# A nanobody on the helical face of a FlgN family protein

The surface covered by this nanobody is a largely helical patch on a FlgN family protein from Eubacteriales. It is rich in glutamates, which lie beside a lysine and several hydrophobic side chains. Nothing here is measured in an experiment: the structures and the effects on binding are all computed predictions.

Target sequence: MSKSIEQLKEALIQENKMYEAVLEMAEEKTEVIVQGQVKELEKITELEQQYMAKMGAFEKVRRSIFANMSEELGIKEPTSVSELLLFLKEPVGEEIDTLRNNLLETIEGLTKVNERNEKLIHQSLEYIHFNLKIMTDSNGDGNEYGHKANEKQKTKTNFFDMRV

Starting nanobody: EVQLVESGGGLVRAGGSLRLSCAASLRNLDSVLLRRGWFRQDPGKEREFVAAITYSGARISYPDSVKGRFTISKDNARNAVYLQMNNLKPEDTAVYYCAVGPLGSDFDDDVIYWGQGTQVTVSS

Numbering is sequential along each chain, and all mutations are in the nanobody. Initially, CDR1 (Asp30, Val32, Leu33) meets target Glu40, Lys43, Ile44 and Leu47, while Arg35 pairs with target Glu24. CDR2 residues 54–56 hydrogen-bond to target Glu28, and Arg59 pairs with target Glu20 and Glu27. In CDR3, Leu103 rests against target Glu24, Met25 and Glu28. Each mutant is built from the running best and compared with it.

## Arg35Lys and Ser105Glu

Computed binding goes up with Arg35Lys and Ser105Glu, and this mutant becomes the running best. Lys35 keeps the salt bridge to target Glu24, which Arg59 now also reaches. Glu105 hydrogen-bonds to target Tyr51, where serine had no stable partner. These additions may outweigh some lost CDR1 packing.

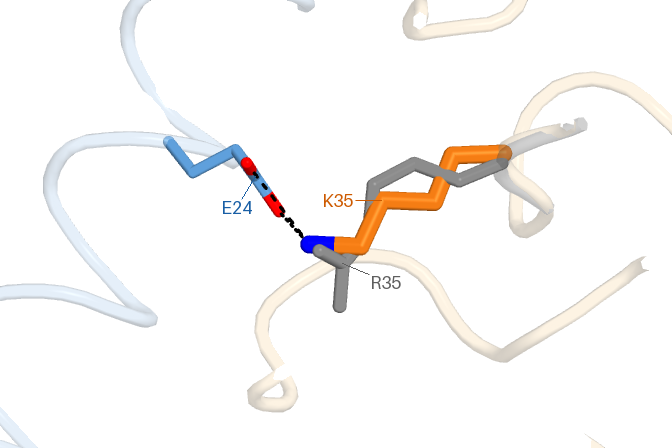
Arg35Lys beside target Glu24, with the old side chain gray, the new one orange and the target blue. Here and below, any dashes link polar atoms that lie close in one sampled model; the description keeps to bonds found in a majority of the models.

## Arg59Gln and Gly104Asn

The Arg59Gln, Gly104Asn mutant ranks far lower, and no reliable complex is predicted. Glutamine cannot reproduce arginine's salt bridges to the target glutamates. Asparagine adds a side chain where the CDR3 backbone bonded to target Glu24.

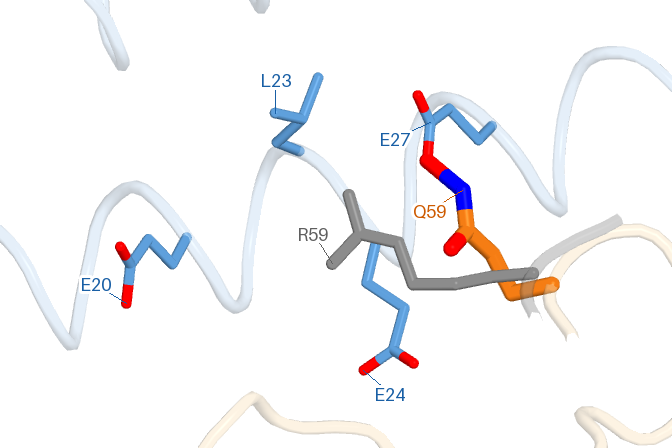
Arg59Gln with target Glu20, Leu23, Glu24 and Glu27.

## Asp30Gly, Leu33Ser, Tyr55Ile and Leu103Phe

Together, Asp30Gly, Leu33Ser, Tyr55Ile and Leu103Phe are strongly disfavored by the calculation. The binding mode is uncertain, but the mutations touch all three loops. They remove both the charge that paired with target Lys43 and the leucine that covered target Ile44.

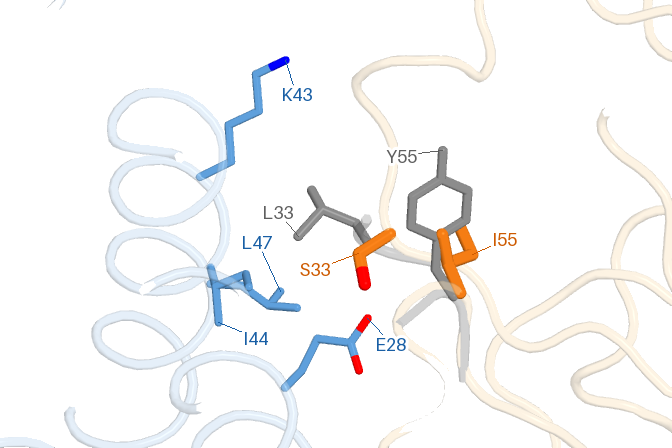
Leu33Ser and Tyr55Ile overlaid on the earlier pose, with target Glu28, Lys43, Ile44 and Leu47.

## Asp30Glu, Ala58Arg and Arg59Gly

Asp30Glu, Ala58Arg and Arg59Gly are expected to reduce affinity. Glu30 loses target Lys43 despite keeping its charge, and Gly59 gives up arginine's salt bridges. Arg58 still lies against target Glu27 but approaches the like-charged target Arg116. A new salt bridge from Glu105 to target Lys54 apparently cannot compensate.

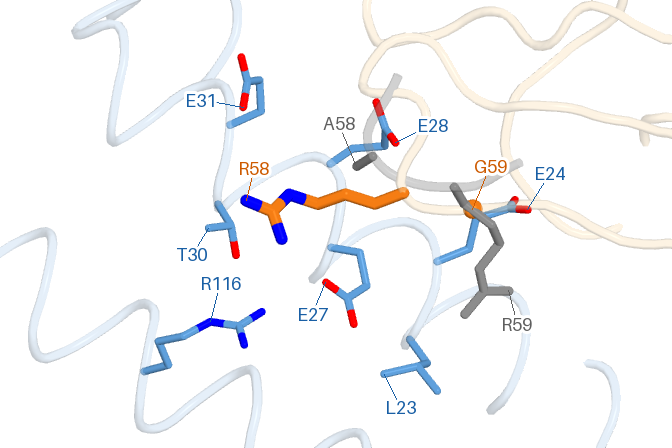
Ala58Arg and Arg59Gly with target Glu24, Glu27, Glu28 and Arg116.

## Asp30Asn, Val32Ala, Tyr55Arg and Leu103Ala

With Asp30Asn, Val32Ala, Tyr55Arg and Leu103Ala, computed binding falls sharply and the nanobody has no dependable placement. Asn30 lacks the charge for target Lys43, and the alanines offer less surface to target Ile44 and Met25.

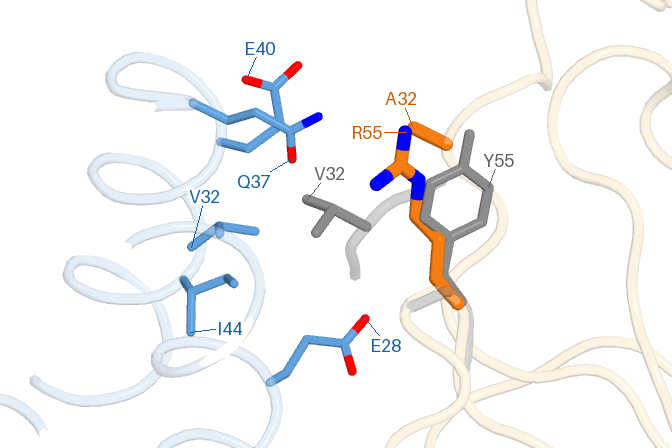
Val32Ala and Tyr55Arg overlaid on the earlier pose, with target Glu28, Glu40 and Ile44.

## Asp30Ser and Ala58Ser

The Asp30Ser, Ala58Ser pair is far inferior by the score and yields no trustworthy structure. Ser30 cannot form the salt bridge with target Lys43, while Ser58 adds a hydroxyl beside target Glu27.

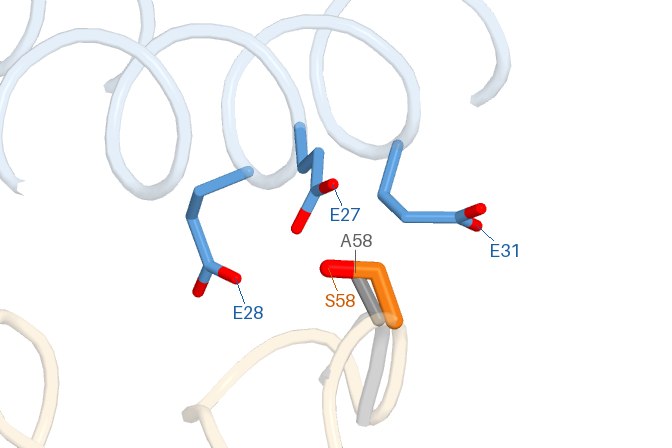
Ala58Ser overlaid on the earlier pose, with target Glu27, Glu28 and Glu31.

## Asp30Ser, Val32Leu, Arg59Ser and Gly104Tyr

A much lower rank follows Asp30Ser, Val32Leu, Arg59Ser and Gly104Tyr. The complex is too uncertain to interpret, though the serines remove charges that paired with both the basic and acidic parts of the target patch.

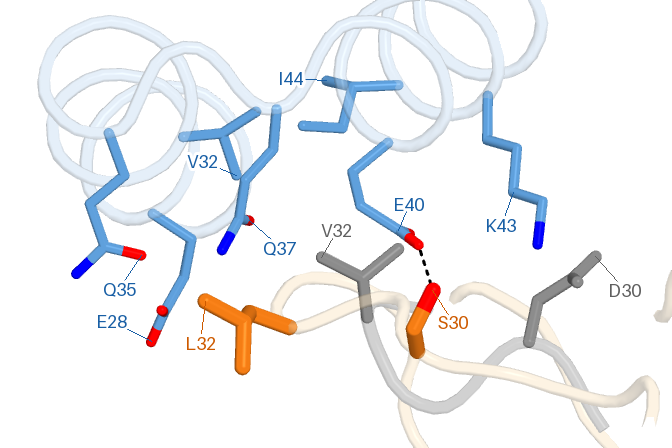
Val32Leu and Asp30Ser with target Glu40, Lys43 and Ile44.

## Ser56Asp and Glu105Asp

Ser56Asp with Glu105Asp is expected to reduce affinity greatly, and the pose is unresolved. Aspartate replaces a hydroxyl that bonded to target Glu28, plausibly bringing repulsion. The shorter Asp105 might also fall short of target Tyr51.

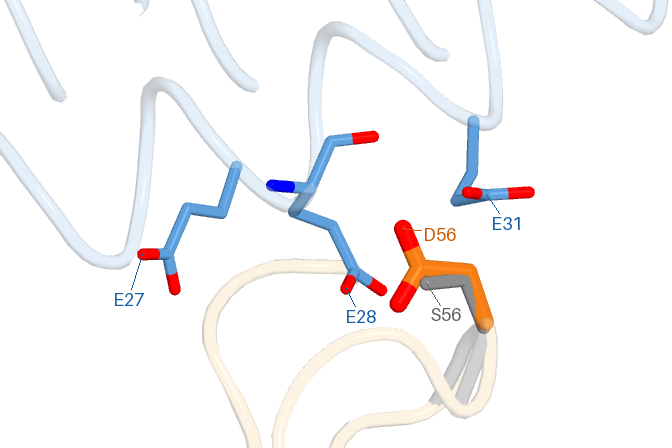
Ser56Asp overlaid on the earlier pose, with target Glu27, Glu28 and Glu31.

## Leu33Trp, Lys35Tyr, Thr54Tyr and Tyr55Pro

The calculation heavily disfavors Leu33Trp, Lys35Tyr, Thr54Tyr and Tyr55Pro, finding no convincing arrangement. Three large rings enter the interface, and a positive partner for target Glu24 disappears. Proline also lacks the backbone NH needed to donate a hydrogen bond to target Glu28.

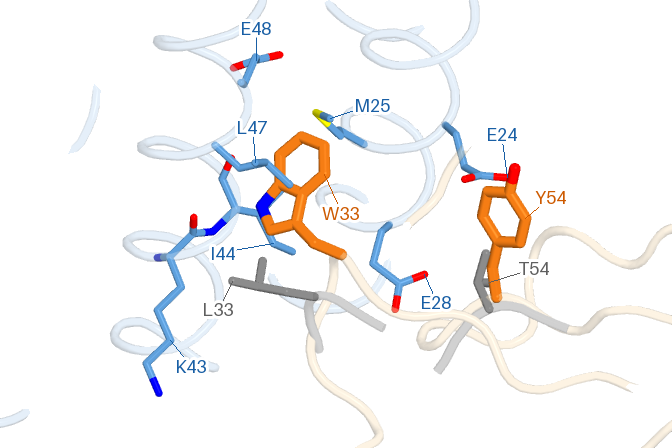
Leu33Trp and Thr54Tyr overlaid on the earlier pose, with target Glu24, Glu28, Ile44 and Leu47.

## Leu34Tyr, Tyr55His and Ala58Ser

Leu34Tyr, Tyr55His and Ala58Ser rank higher, and all are carried forward. Ser58 keeps alanine's packing on target Glu27 and adds a hydrogen bond to target Glu28, where His55 preserves its backbone bond. Residue 34 has no lasting target contact before or after, and Arg59 loses its bridge to target Glu24. Since Ser58 is tolerated here, Asp30Ser is the likelier culprit in the earlier serine pair.

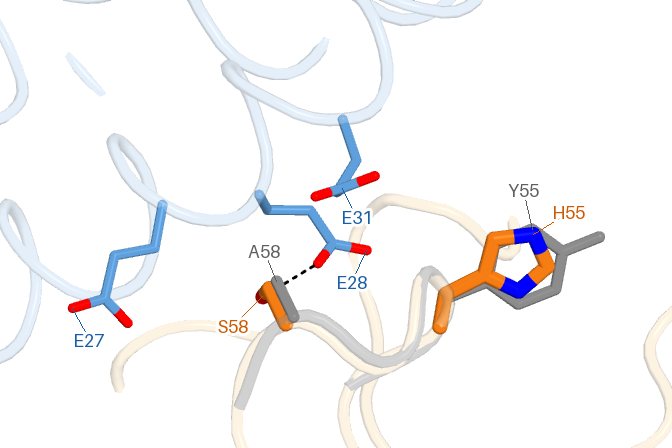
Ala58Ser and Tyr55His with target Glu27, Glu28 and Glu31.

## His55Tyr, Ser58Gly, Asp110Asn and Ile112Leu

The mutant with His55Tyr, Ser58Gly, Asp110Asn and Ile112Leu is superior by the score and becomes the running best. Gly57 and Gly58 now join the restored Tyr55 and Ser56 in backbone hydrogen bonding to target Glu28. Glycine's flexibility may let the loop curl around that carboxylate. Arg59 regains its bridge to target Glu24, while residues 110 and 112 make no persistent target contact.

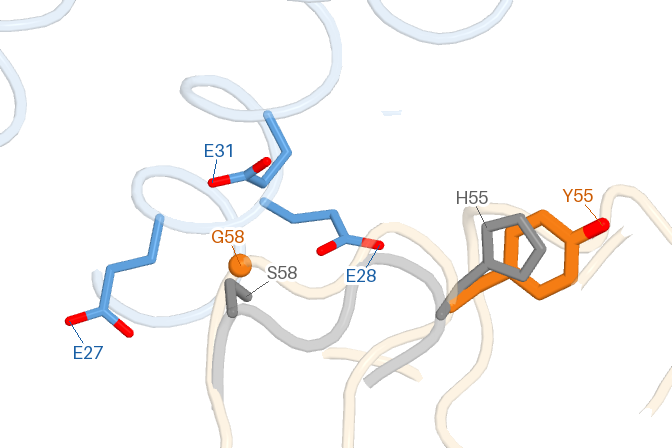
Ser58Gly and His55Tyr with target Glu27, Glu28 and Glu31.

## Asp30Asn, Gly58Ala, Gly101Glu and Glu105Val

Computed binding drops steeply with Asp30Asn, Gly58Ala, Gly101Glu and Glu105Val. Asn30 lets go of target Lys43, Val105 cannot hydrogen-bond to target Tyr51, and Glu101 finds no target partner. Ala58 rests on target Glu27, and the backbone bonds from residues 57 and 58 to target Glu28 disappear.

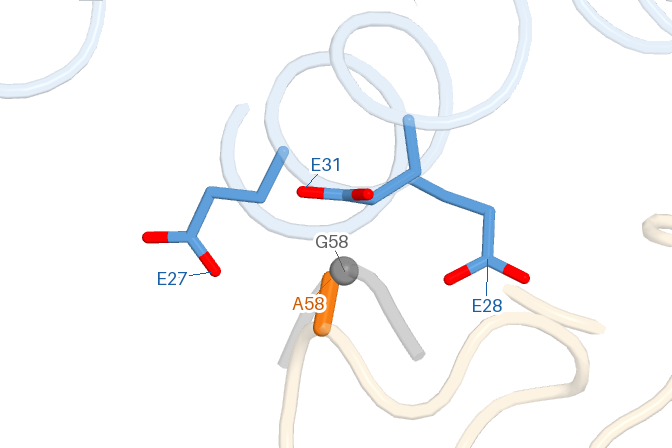
Gly58Ala with target Glu27, Glu28 and Glu31.

## Leu33Ile, Tyr55Arg and Gly57Leu

Leu33Ile, Tyr55Arg and Gly57Leu rank lower. Ile33 no longer reaches target Leu47, and Asp30 loses target Lys43, although CDR1 gains hydrogen bonds to target Glu40. Leu57 keeps its backbone bond to target Glu28, but Arg55 only grazes that residue despite its complementary charge.

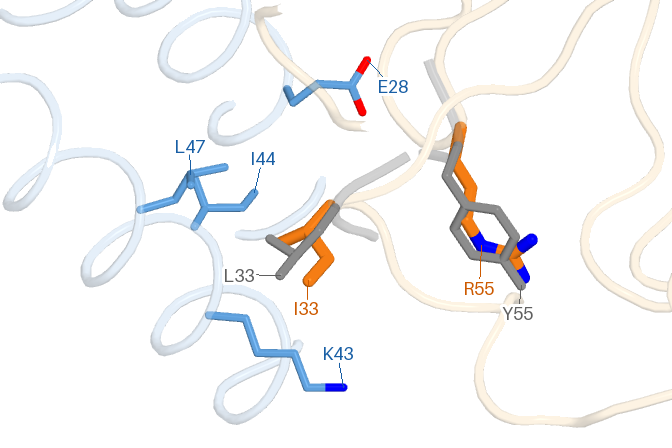
Leu33Ile and Tyr55Arg with target Glu28, Lys43, Ile44 and Leu47.

## Lys35Arg, Gly58Ala, Glu105Ser and Leu112Ile

Four reversions, Lys35Arg, Gly58Ala, Glu105Ser and Leu112Ile, are strongly disfavored. Arg35 keeps lysine's contacts with target Glu24, and Ile112 stays off the interface. The likelier costs are Ser105 losing the bond to target Tyr51, and residues 57 and 58 again losing theirs to target Glu28.

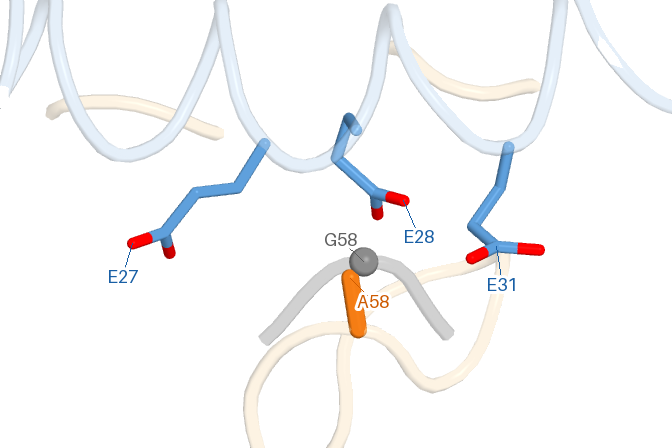
Gly58Ala beside target Glu27, Glu28 and Glu31.

## Leu33Ile, Lys35Arg, Ser56Gly and Arg59Val

A large loss of affinity is predicted for Leu33Ile, Lys35Arg, Ser56Gly and Arg59Val. Val59 touches target Glu24 and Glu27 but cannot form salt bridges, and Gly56 lacks the hydroxyl that bonded to target Glu28. Ile33 loses target Ile44, while Arg35 remains paired with target Glu24.

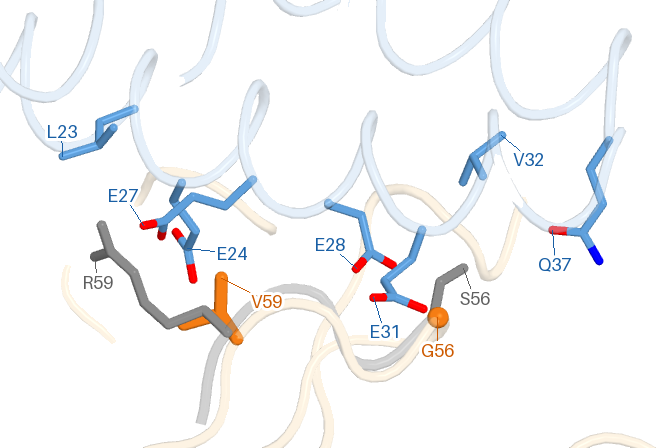
Arg59Val and Ser56Gly with target Glu24, Glu27 and Glu28.

## Leu33Ile and Leu103Phe

The Leu33Ile, Leu103Phe mutant ranks far below the running best. Phe103 actually touches more of the target, adding Ala21 and Leu47. However, Ile33 loses target Ile44, and Gly57 loses its bond to target Glu28. The larger ring may disturb the surrounding fit, though its effect cannot be separated from isoleucine's.

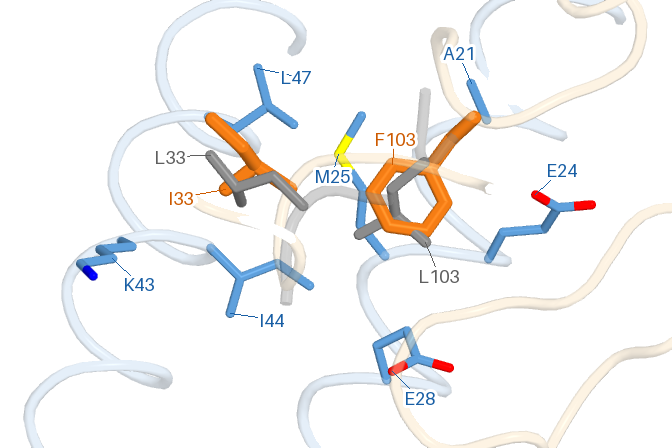
Leu103Phe and Leu33Ile with target Ala21, Met25, Ile44 and Leu47.

## Asp30Pro, Leu33Phe and Tyr55Asp

Asp30Pro, Leu33Phe and Tyr55Asp send computed binding far down. Pro30 abandons target Lys43, and Phe33 misses target Leu47. Residue 55 trades its backbone bond to target Glu28 for a negative charge close to that glutamate, which is probably repulsive.

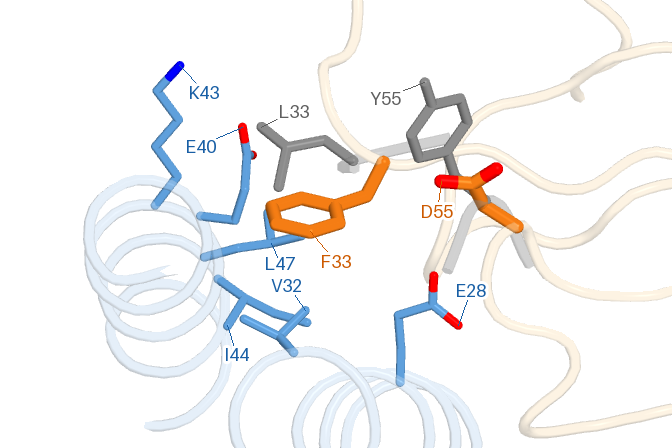
Leu33Phe and Tyr55Asp with target Glu28, Lys43, Ile44 and Leu47.

## Ser56Asn, Arg59Lys and Gly104His

Ser56Asn, Arg59Lys and Gly104His are much inferior by the score. Asn56 keeps its bonds to target Glu28 and adds one to target Gln37. Lys59, however, bridges only to target Glu27, lacking arginine's broad guanidinium group. His104 gives up the backbone bond to target Glu24 and lies against target Met25, Leu47 and Tyr51, while Glu105 loses its bond to that tyrosine.

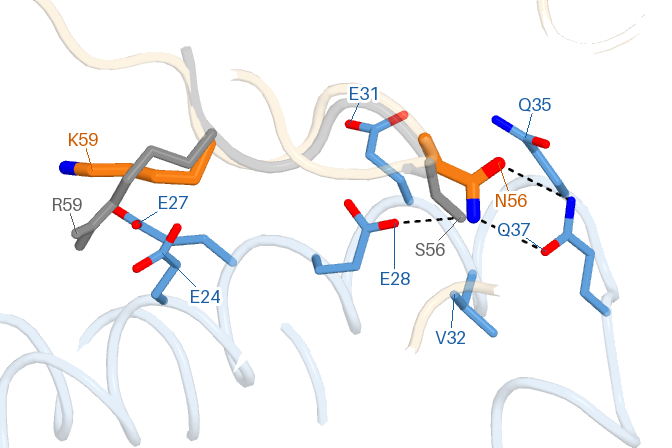
Ser56Asn and Arg59Lys with target Glu24, Glu27, Glu28 and Gln37.

## What the target asks of a binder

The overall best carries Leu34Tyr, Arg35Lys, Ala58Gly, Ser105Glu, Asp110Asn and Ile112Leu. It ranks far above the starting nanobody, with a confidently predicted interface.

Final nanobody: EVQLVESGGGLVRAGGSLRLSCAASLRNLDSVLYKRGWFRQDPGKEREFVAAITYSGGRISYPDSVKGRFTISKDNARNAVYLQMNNLKPEDTAVYYCAVGPLGEDFDDNVLYWGQGTQVTVSS

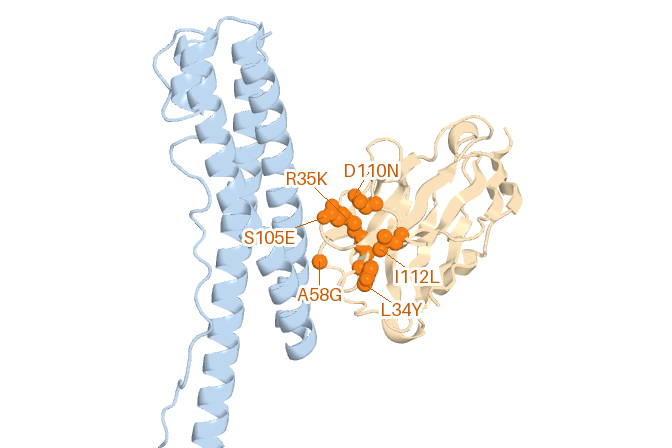
The final complex, with the target pale blue, the nanobody pale orange and side chains that differ from the start as orange spheres.

No mutation is tested alone, so individual preferences are inferences. The predictions favor a CDR2 loop that surrounds target Glu28 with hydrogen bonds, using the backbone of residues 55–58 and the hydroxyls of Thr54 and Ser56. Glycine appears to suit position 58, and tyrosine or histidine position 55.

They also favor matched charges: Arg59 for target Glu20, Glu24 and Glu27, a basic residue at 35 for target Glu24, and Asp30 for target Lys43. Val32 and Leu33 cover the area around target Ile44, and Leu103 covers target Met25. Gly104 bonds through its backbone to target Glu24, and Glu105 reaches target Tyr51.

The calculations argue against acidic side chains at 55 or 56, bulkier residues at 33, 103 or 104, and replacing Asp30 or Arg59, even with a residue of the same charge.